# Editing a nanobody against a response regulator receiver domain-containing protein

The target was a response regulator receiver domain-containing protein.

Target sequence: MYYSCAIVDDEQHAIDVLLDYIEDTHFLRLADAFDNPVDALKTISAGDQIDFLFLDIDMDGMKGTELSQHLRSKARFVIYASSHLENEVRRIDSNFECYLGKPISMKRFTGTIDKLLRLNNLPMNN

Starting nanobody, numbered sequentially along the chain: QVQLVETGGGLVQAGGSLRLSCAASGSTSSINNMGWFRQAPGKEREFVATIILSGGRTYYADSVKGRFTISRDNGKNMVYLQMHSLKPEDTAIYYCAATLSLSLRSALTYAYWGQGTQVTVSS

A model of the two together, with the target as the first chain:
Amino acid sequence: MYYSCAIVDDEQHAIDVLLDYIEDTHFLRLADAFDNPVDALKTISAGDQIDFLFLDIDMDGMKGTELSQHLRSKARFVIYASSHLENEVRRIDSNFECYLGKPISMKRFTGTIDKLLRLNNLPMNN
Amino acid sequence: QVQLVETGGGLVQAGGSLRLSCAASGSTSSINNMGWFRQAPGKEREFVATIILSGGRTYYADSVKGRFTISRDNGKNMVYLQMHSLKPEDTAIYYCAATLSLSLRSALTYAYWGQGTQVTVSS
């Protein structure tokens, strides 16, 4: 059993970083990645629930915080991947699960995932 | 508009190999990634593999990982699916598809589709 991940970020380099980290994390599985929030909304709303949803905040057409509100029932954990400082993100959305400040290292990525799983009594090795 | 044409399908014994080709024509400079989906009789269309044309990064369905390889030519107008160790469950119509924005696995976001080529793997 693996945890599913989705990525929404309008910068391909940012997506590539998270794709590498997911591929290198044996208990994670990529569900999909999108550089367009409208495509992400359409596809994720029509599909199965996602365990980890990584969202950039500042995207053309729709902010990640707005997308998160539409997808609340489809994602177990929402993680904002942002260049904004964490306190600025909390002013915009006080109810997100976690924050990853860009640039994202593998250590912070895995540390964040491990923390969310541990705090919710979820296994890391299935 | 983009037109996609698949070739290379056919009949092969289990354990055998085939190479599918997809030629893209028309307004190809706007394509973000090209990929392959397949549909077996009575089943829904499923993702097989995709390649992001900038950089050449590839993604595979778990059922084909290690057996199938997606690749492209230097001109980026041809995409190939090299299939090895074929199994009867690989029998399907294989469709080439292209998307203008990044999306990897969901057929809903692929804007252009070929007509399909039949692959039949006999036991």

All structures and outcomes here were computed, and none was measured in a laboratory.

## Design 1: L102→Y

The starting nanobody was the first baseline. Its L102, in CDR3, packed against target Q12, I15, A33, F34 and D35 and made backbone hydrogen bonds with D35. L102→Y was predicted to leave binding about the same, so the baseline stayed.

Tyrosine added a hydrogen bond to target D16, but lost the F34 contact and the backbone-to-backbone bond with D35. The gains and losses may have cancelled out.

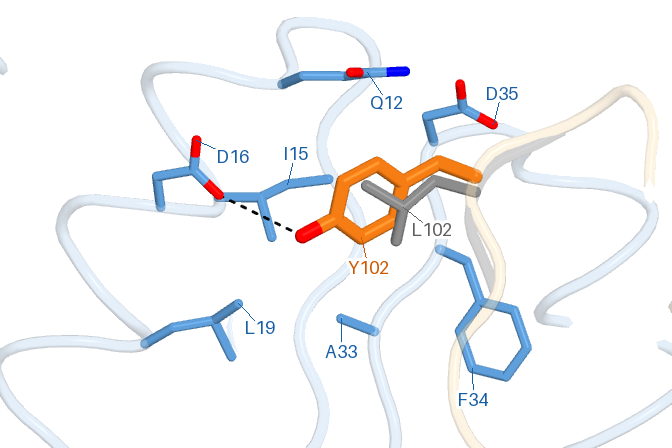
L102→Y beside target Q12, I15, D16, F34 and D35, with the old side chain gray, the new one orange and target residues blue. In every panel, a dashed line is a polar contact in that particular model; the text goes by what most predictions agree on, which may be fewer bonds.

## Design 2: S101→K/L102→Y/R105→I/S106→T

Along CDR3, S101 hydrogen-bonded to target D39, L102 lay against the patch around I15 and F34, and R105 and S106 made backbone hydrogen bonds to target D32. The combination was predicted to improve binding and became the baseline.

K101 formed a salt bridge with target D39, and Y102 covered the leucine's patch. I105 packed against target L30, while T106 touched T43 and added a hydrogen bond to D32. Both backbone bonds to D32 survived. Charge pairing and extra packing plausibly helped, though no single edit could be credited.

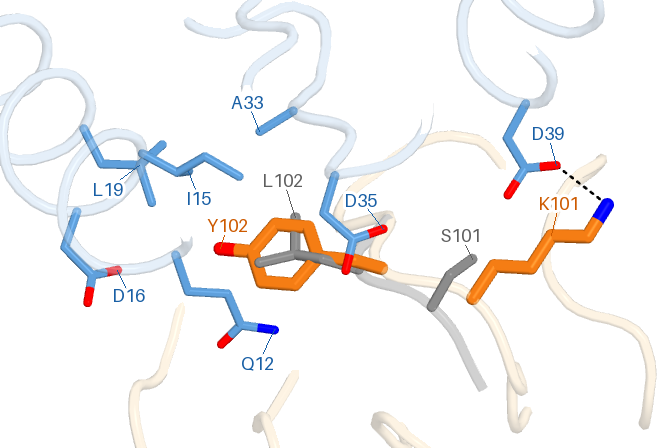
L102→Y and S101→K near target Q12, I15, D35 and D39.

## Design 3: R57→Y/Y59→I/Y102→A/T106→Y

In CDR2, R57 formed salt bridges with target D16 and D20, and Y59 rested against E23 and L30. In CDR3, Y102 covered the I15 patch and T106 bonded to target D32. This variant was a far poorer predicted binder and was dropped.

No reliable pose emerged. Removing a positive charge from an acidic helix and shrinking a large packing residue were both plausible causes.

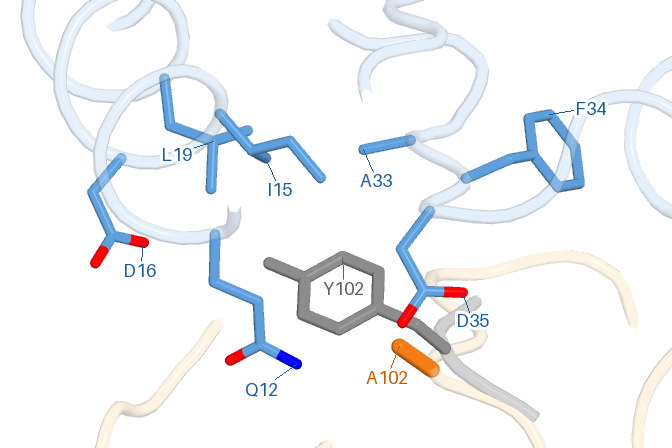
Y102→A, overlaid on the baseline pose, near target I15, A33, F34 and D35.

## Design 4: N32→A

The binder's N32, in CDR1, had no consistent contact with the target. With alanine there, the design ranked far worse and was set aside.

The complex could not be modelled with confidence, which the contacts did not explain. The polar side chain may have supported the conformation of the binding loops.

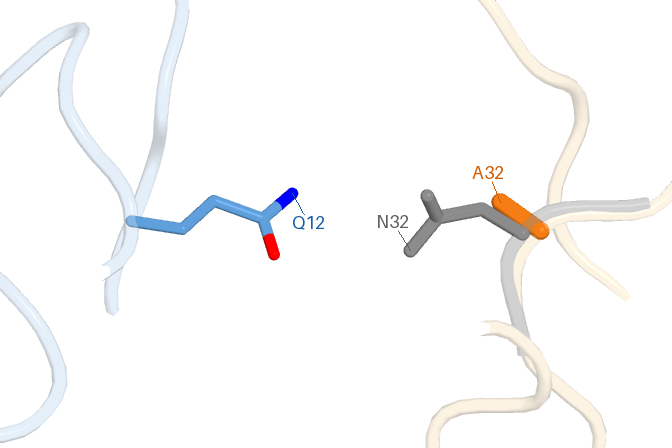
Binder N32→A, overlaid on the baseline pose, near target Q12.

## Design 5: L108→D

L108, in CDR3, made no lasting contact with the target. Aspartate in its place was predicted to boost binding, and the edit entered the baseline.

D108 made no lasting contact either, so any benefit was probably indirect, perhaps through the shape of the loop.

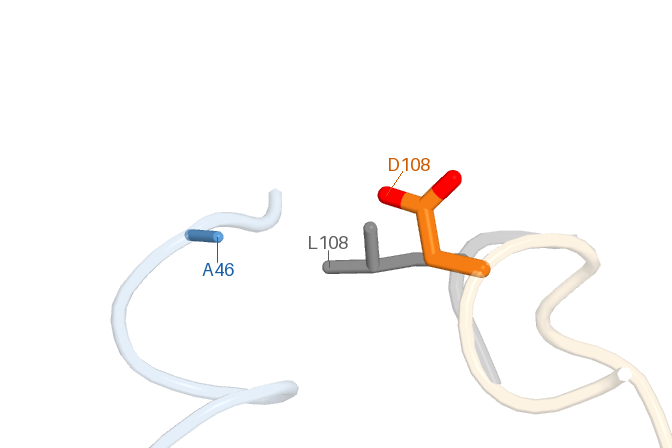
L108→D with target A46.

## Design 6: Y102→H

Binder Y102 packed against target Q12, I15, A33, F34 and D35. The histidine variant was predicted to bind much more weakly, and tyrosine stayed.

Its placement on the target was uncertain. Since both leucine and tyrosine had worked here, the site seemed to need hydrophobic bulk, which the more polar histidine ring supplied poorly.

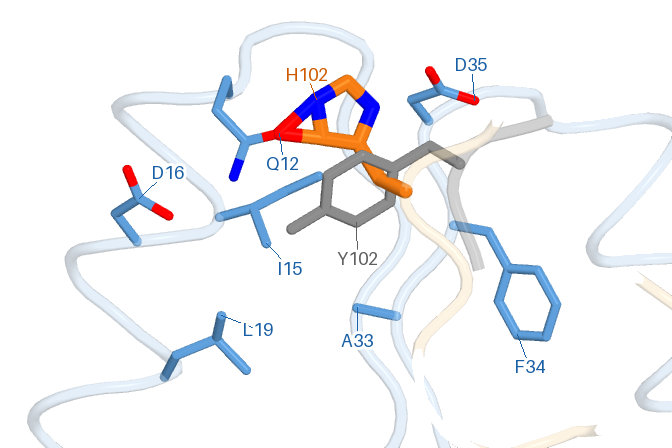
Y102→H near target Q12, I15, A33, F34 and D35.

## Design 7: L104→S

L104, in CDR3, touched target L19 with its side chain and hydrogen-bonded to D32 through its backbone. Serine was predicted to impair binding severely and was not kept.

No dependable binding mode was found. Serine could in principle make the same backbone bond, so the loss of nonpolar packing was the likelier cause.

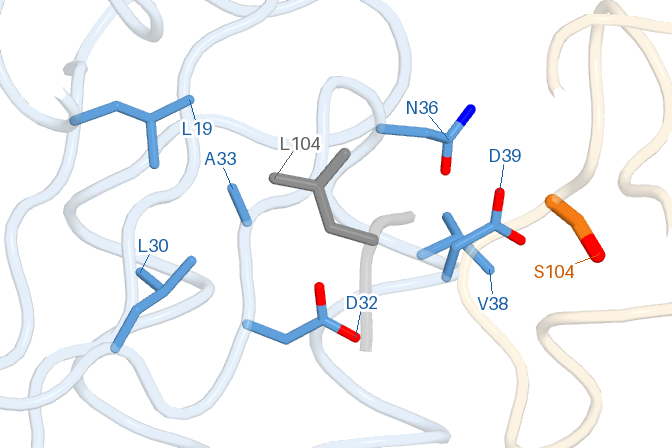
L104→S, overlaid on the baseline pose, near target L19, L30, D32 and A33.

## Design 8: T109→H

T109, in CDR3, lay against target T43. With histidine, the design ranked worse, leaving the baseline unchanged.

H109 hydrogen-bonded to target T43 and reached F34, and binder R57 gained a salt bridge with E23. However, binder T106 lost its contact with T43. The ring may have displaced a useful neighbor, but the contacts gave no clear explanation.

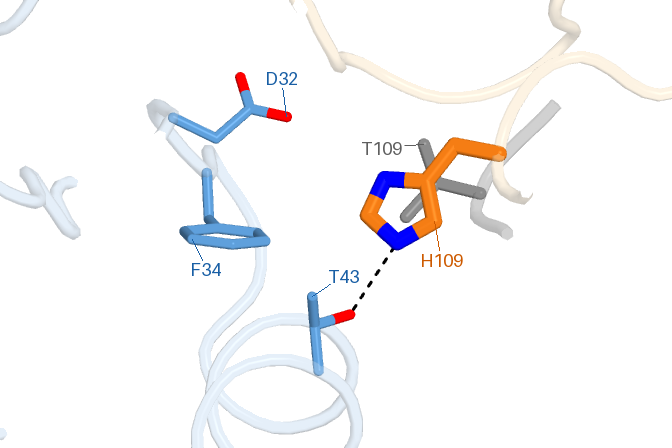
T109→H beside target D32, F34 and T43.

## Design 9: Y59→N/S103→V/L104→I/I105→K

Binder Y59 touched target E23 and L30, S103 hydrogen-bonded to D32, L104 met L19, and I105 lay along L30, A31 and D32. Together, the edits were predicted to diminish binding sharply, and none was retained.

The model gave no trustworthy pose. Both residues touching the hydrophobic target L30 had become polar, and valine lacked serine's hydroxyl. Either change could have mattered.

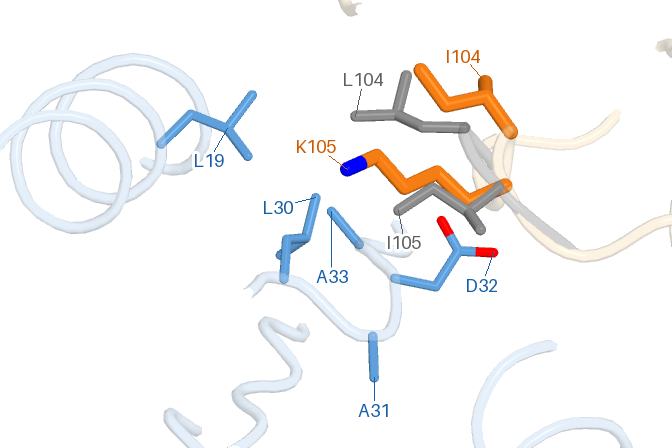
I105→K and L104→I, overlaid on the baseline pose, near target L19, L30 and D32.

## Design 10: Y59→K/S103→T/L104→A/I105→Q

The same binder positions were edited again: Y59 and I105 on target L30, S103 on D32, and L104 on L19. This set also ranked far below the baseline and was discarded.

The pose was again unresolved. Threonine preserved a hydroxyl, but the other edits all reduced nonpolar character, consistent with a need to cover target L19 and L30.

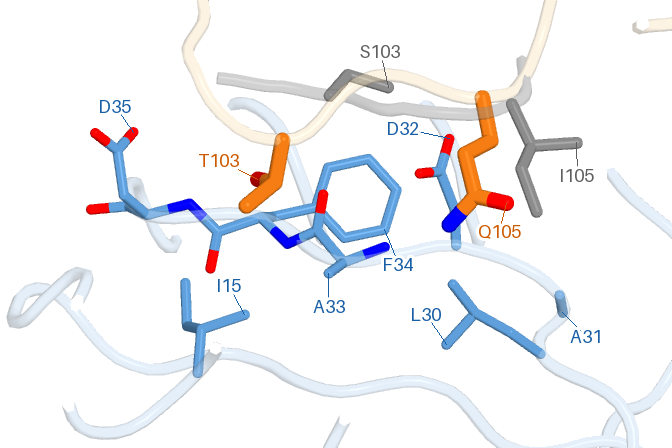
S103→T and I105→Q, overlaid on the baseline pose, near target L30, D32 and F34.

## Design 11: N32→G/R57→I/Y102→K/T109→V

In this baseline, binder N32 grazed target Q12, R57 paired with D16 and D20, Y102 covered the I15 patch, and T109 touched T43. The result was a much poorer predicted binder, so the baseline held.

No convincing complex was obtained. Isoleucine could not form salt bridges, lysine put a charge on a partly hydrophobic patch, and glycine may have loosened CDR1. Their effects could not be separated.

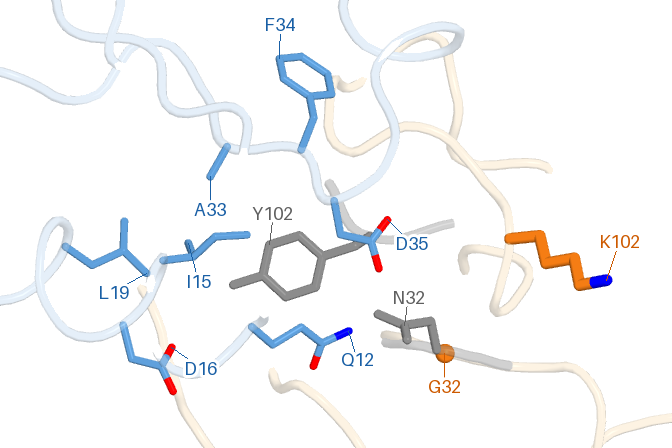
Y102→K and N32→G, overlaid on the baseline pose, near target Q12, I15 and D35.

## Design 12: L104→R/T106→S

Binder L104 packed against target L19, while T106 bonded to D32 and touched T43. The pair was predicted to impair binding greatly and was rejected.

The binder's position could not be established. Arginine probably suited a leucine partner poorly, although the loss of threonine's methyl group may also have contributed.

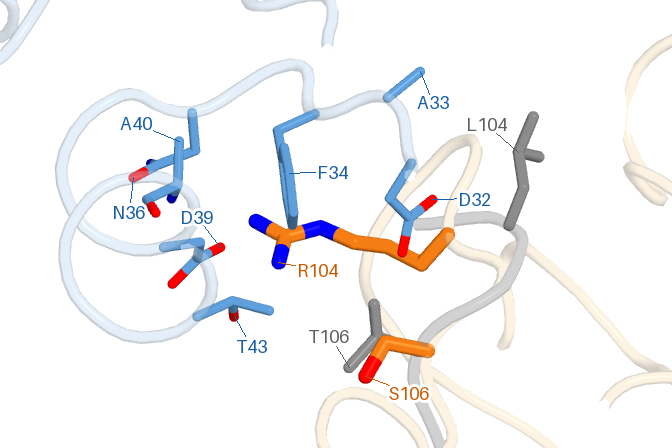
L104→R and T106→S, overlaid on the baseline pose, near target D32, F34, D39 and T43.

## Design 13: Y102→N/L104→F

These edits replaced the CDR3 side chains resting on the target's I15 patch and on L19. Predicted binding was much weaker, and neither edit was carried forward.

The pose was unreliable. Asparagine, like histidine before it, offered less hydrophobic bulk at 102. That alone might have sufficed, so phenylalanine's effect at 104 remained unknown.

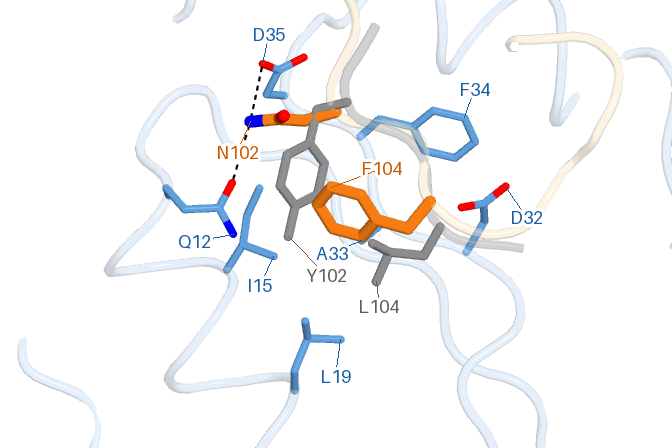
Y102→N and L104→F near target I15, L19, A33 and F34.

## Design 14: N32→K/I52→V

Binder N32 only brushed target Q12, and I52, in CDR2, had no regular target contact. The edited nanobody was predicted to bind more tightly and became the baseline.

K32 formed a salt bridge with target D35, while V52 just reached Q12. Unlike alanine or glycine, lysine kept a polar group at 32 and could extend to the carboxylate. That was a plausible source of the gain, though the edits were not tested separately.

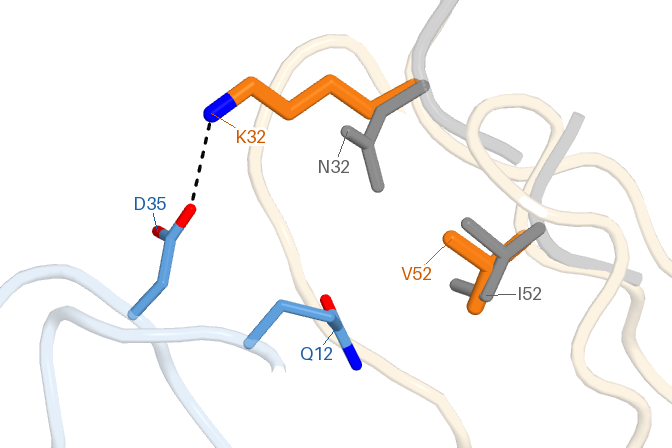
Binder N32→K and I52→V near target Q12 and D35.

## Design 15: K101→G/Y102→R/S103→K/L104→Y

Binder K101 paired with target D39, although it also sat near the like-charged K42. Y102 covered the I15 patch, S103 contacted D32 and F34, and L104 met L19. Rewriting this stretch ranked far worse, and the baseline was kept.

No pose was well supported. The edits removed a salt-bridging residue and put long, charged side chains on partly nonpolar surface, which may have outweighed any attraction to nearby aspartates.

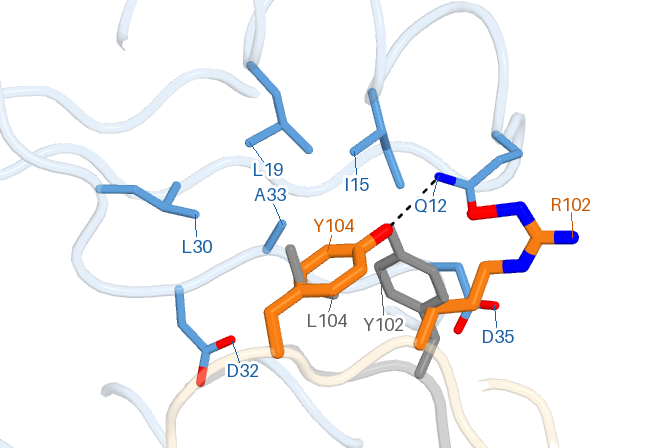
Y102→R and L104→Y near target I15, L19, D32 and D35.

## Design 16: S103→R

Binder S103 hydrogen-bonded to target D32 and lay against F34. Arginine was predicted to diminish binding greatly and was not adopted.

R103 kept the F34 contact and gained a salt bridge with target D39 and a hydrogen bond to T43. However, the D32 bond disappeared, binder R57 lost its salt bridge with D16, and T109 left T43. The long side chain probably disturbed a fit that suited a small residue.

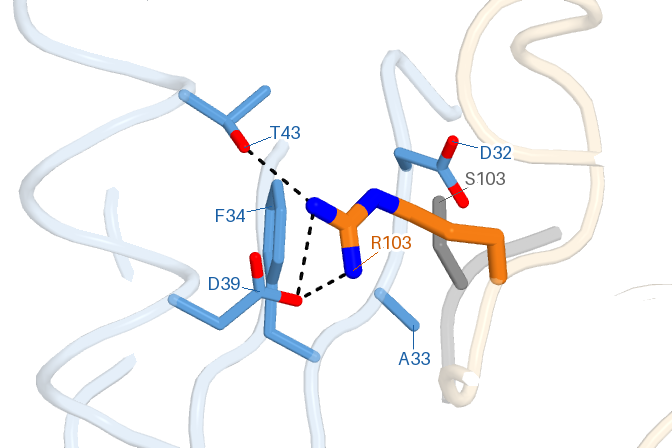
S103→R beside target D32, F34, D39 and T43.

## The best design

Design 14 was the best overall. It ranked far better than the start, with a confidently predicted interface, and carried N32→K/I52→V/S101→K/L102→Y/R105→I/S106→T/L108→D.

Final sequence: QVQLVETGGGLVQAGGSLRLSCAASGSTSSIKNMGWFRQAPGKEREFVATIVLSGGRTYYADSVKGRFTISRDNGKNMVYLQMHSLKPEDTAIYYCAATLKYSLITADTYAYWGQGTQVTVSS

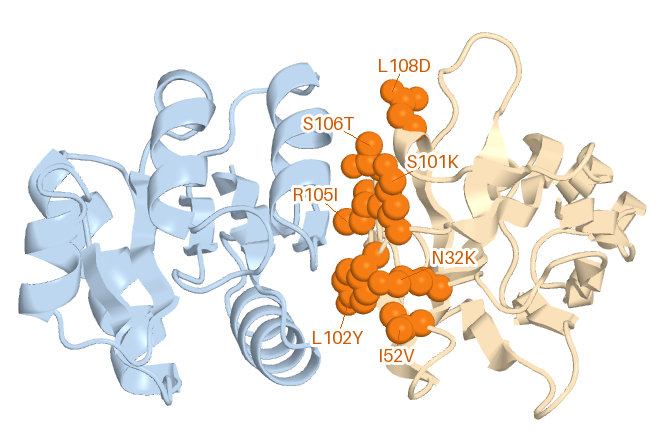
The final complex, with the target pale blue, the binder pale orange and side chains that differ from the start as orange spheres.

## What the predictions favored for this target

CDR3 carried most of the modelled interface, with binder positions 104 to 106 making backbone hydrogen bonds to target D32. The predictions favored hydrophobic bulk beside these bonds: tyrosine or leucine at 102 against target I15, A33 and F34, and leucine at 104 against L19. Binder I105 and Y59 covered target L30, though neither was tested alone. Small hydroxyl-bearing residues suited binder positions 103, 106 and 109.

Around this core, the favored designs matched positive binder side chains to target aspartates: K32 to D35, R57 to D16 and D20, and K101 to D39. That evidence came from combined edits. Aspartate at binder 108 was favored on its own, without a steady contact.

The predictions argued against small or strongly polar residues at binder 102 and 104, arginine at 103, histidine at 109 and alanine at 32. An extra salt bridge or hydrogen bond did not reliably improve predicted binding when existing contacts were lost along the way.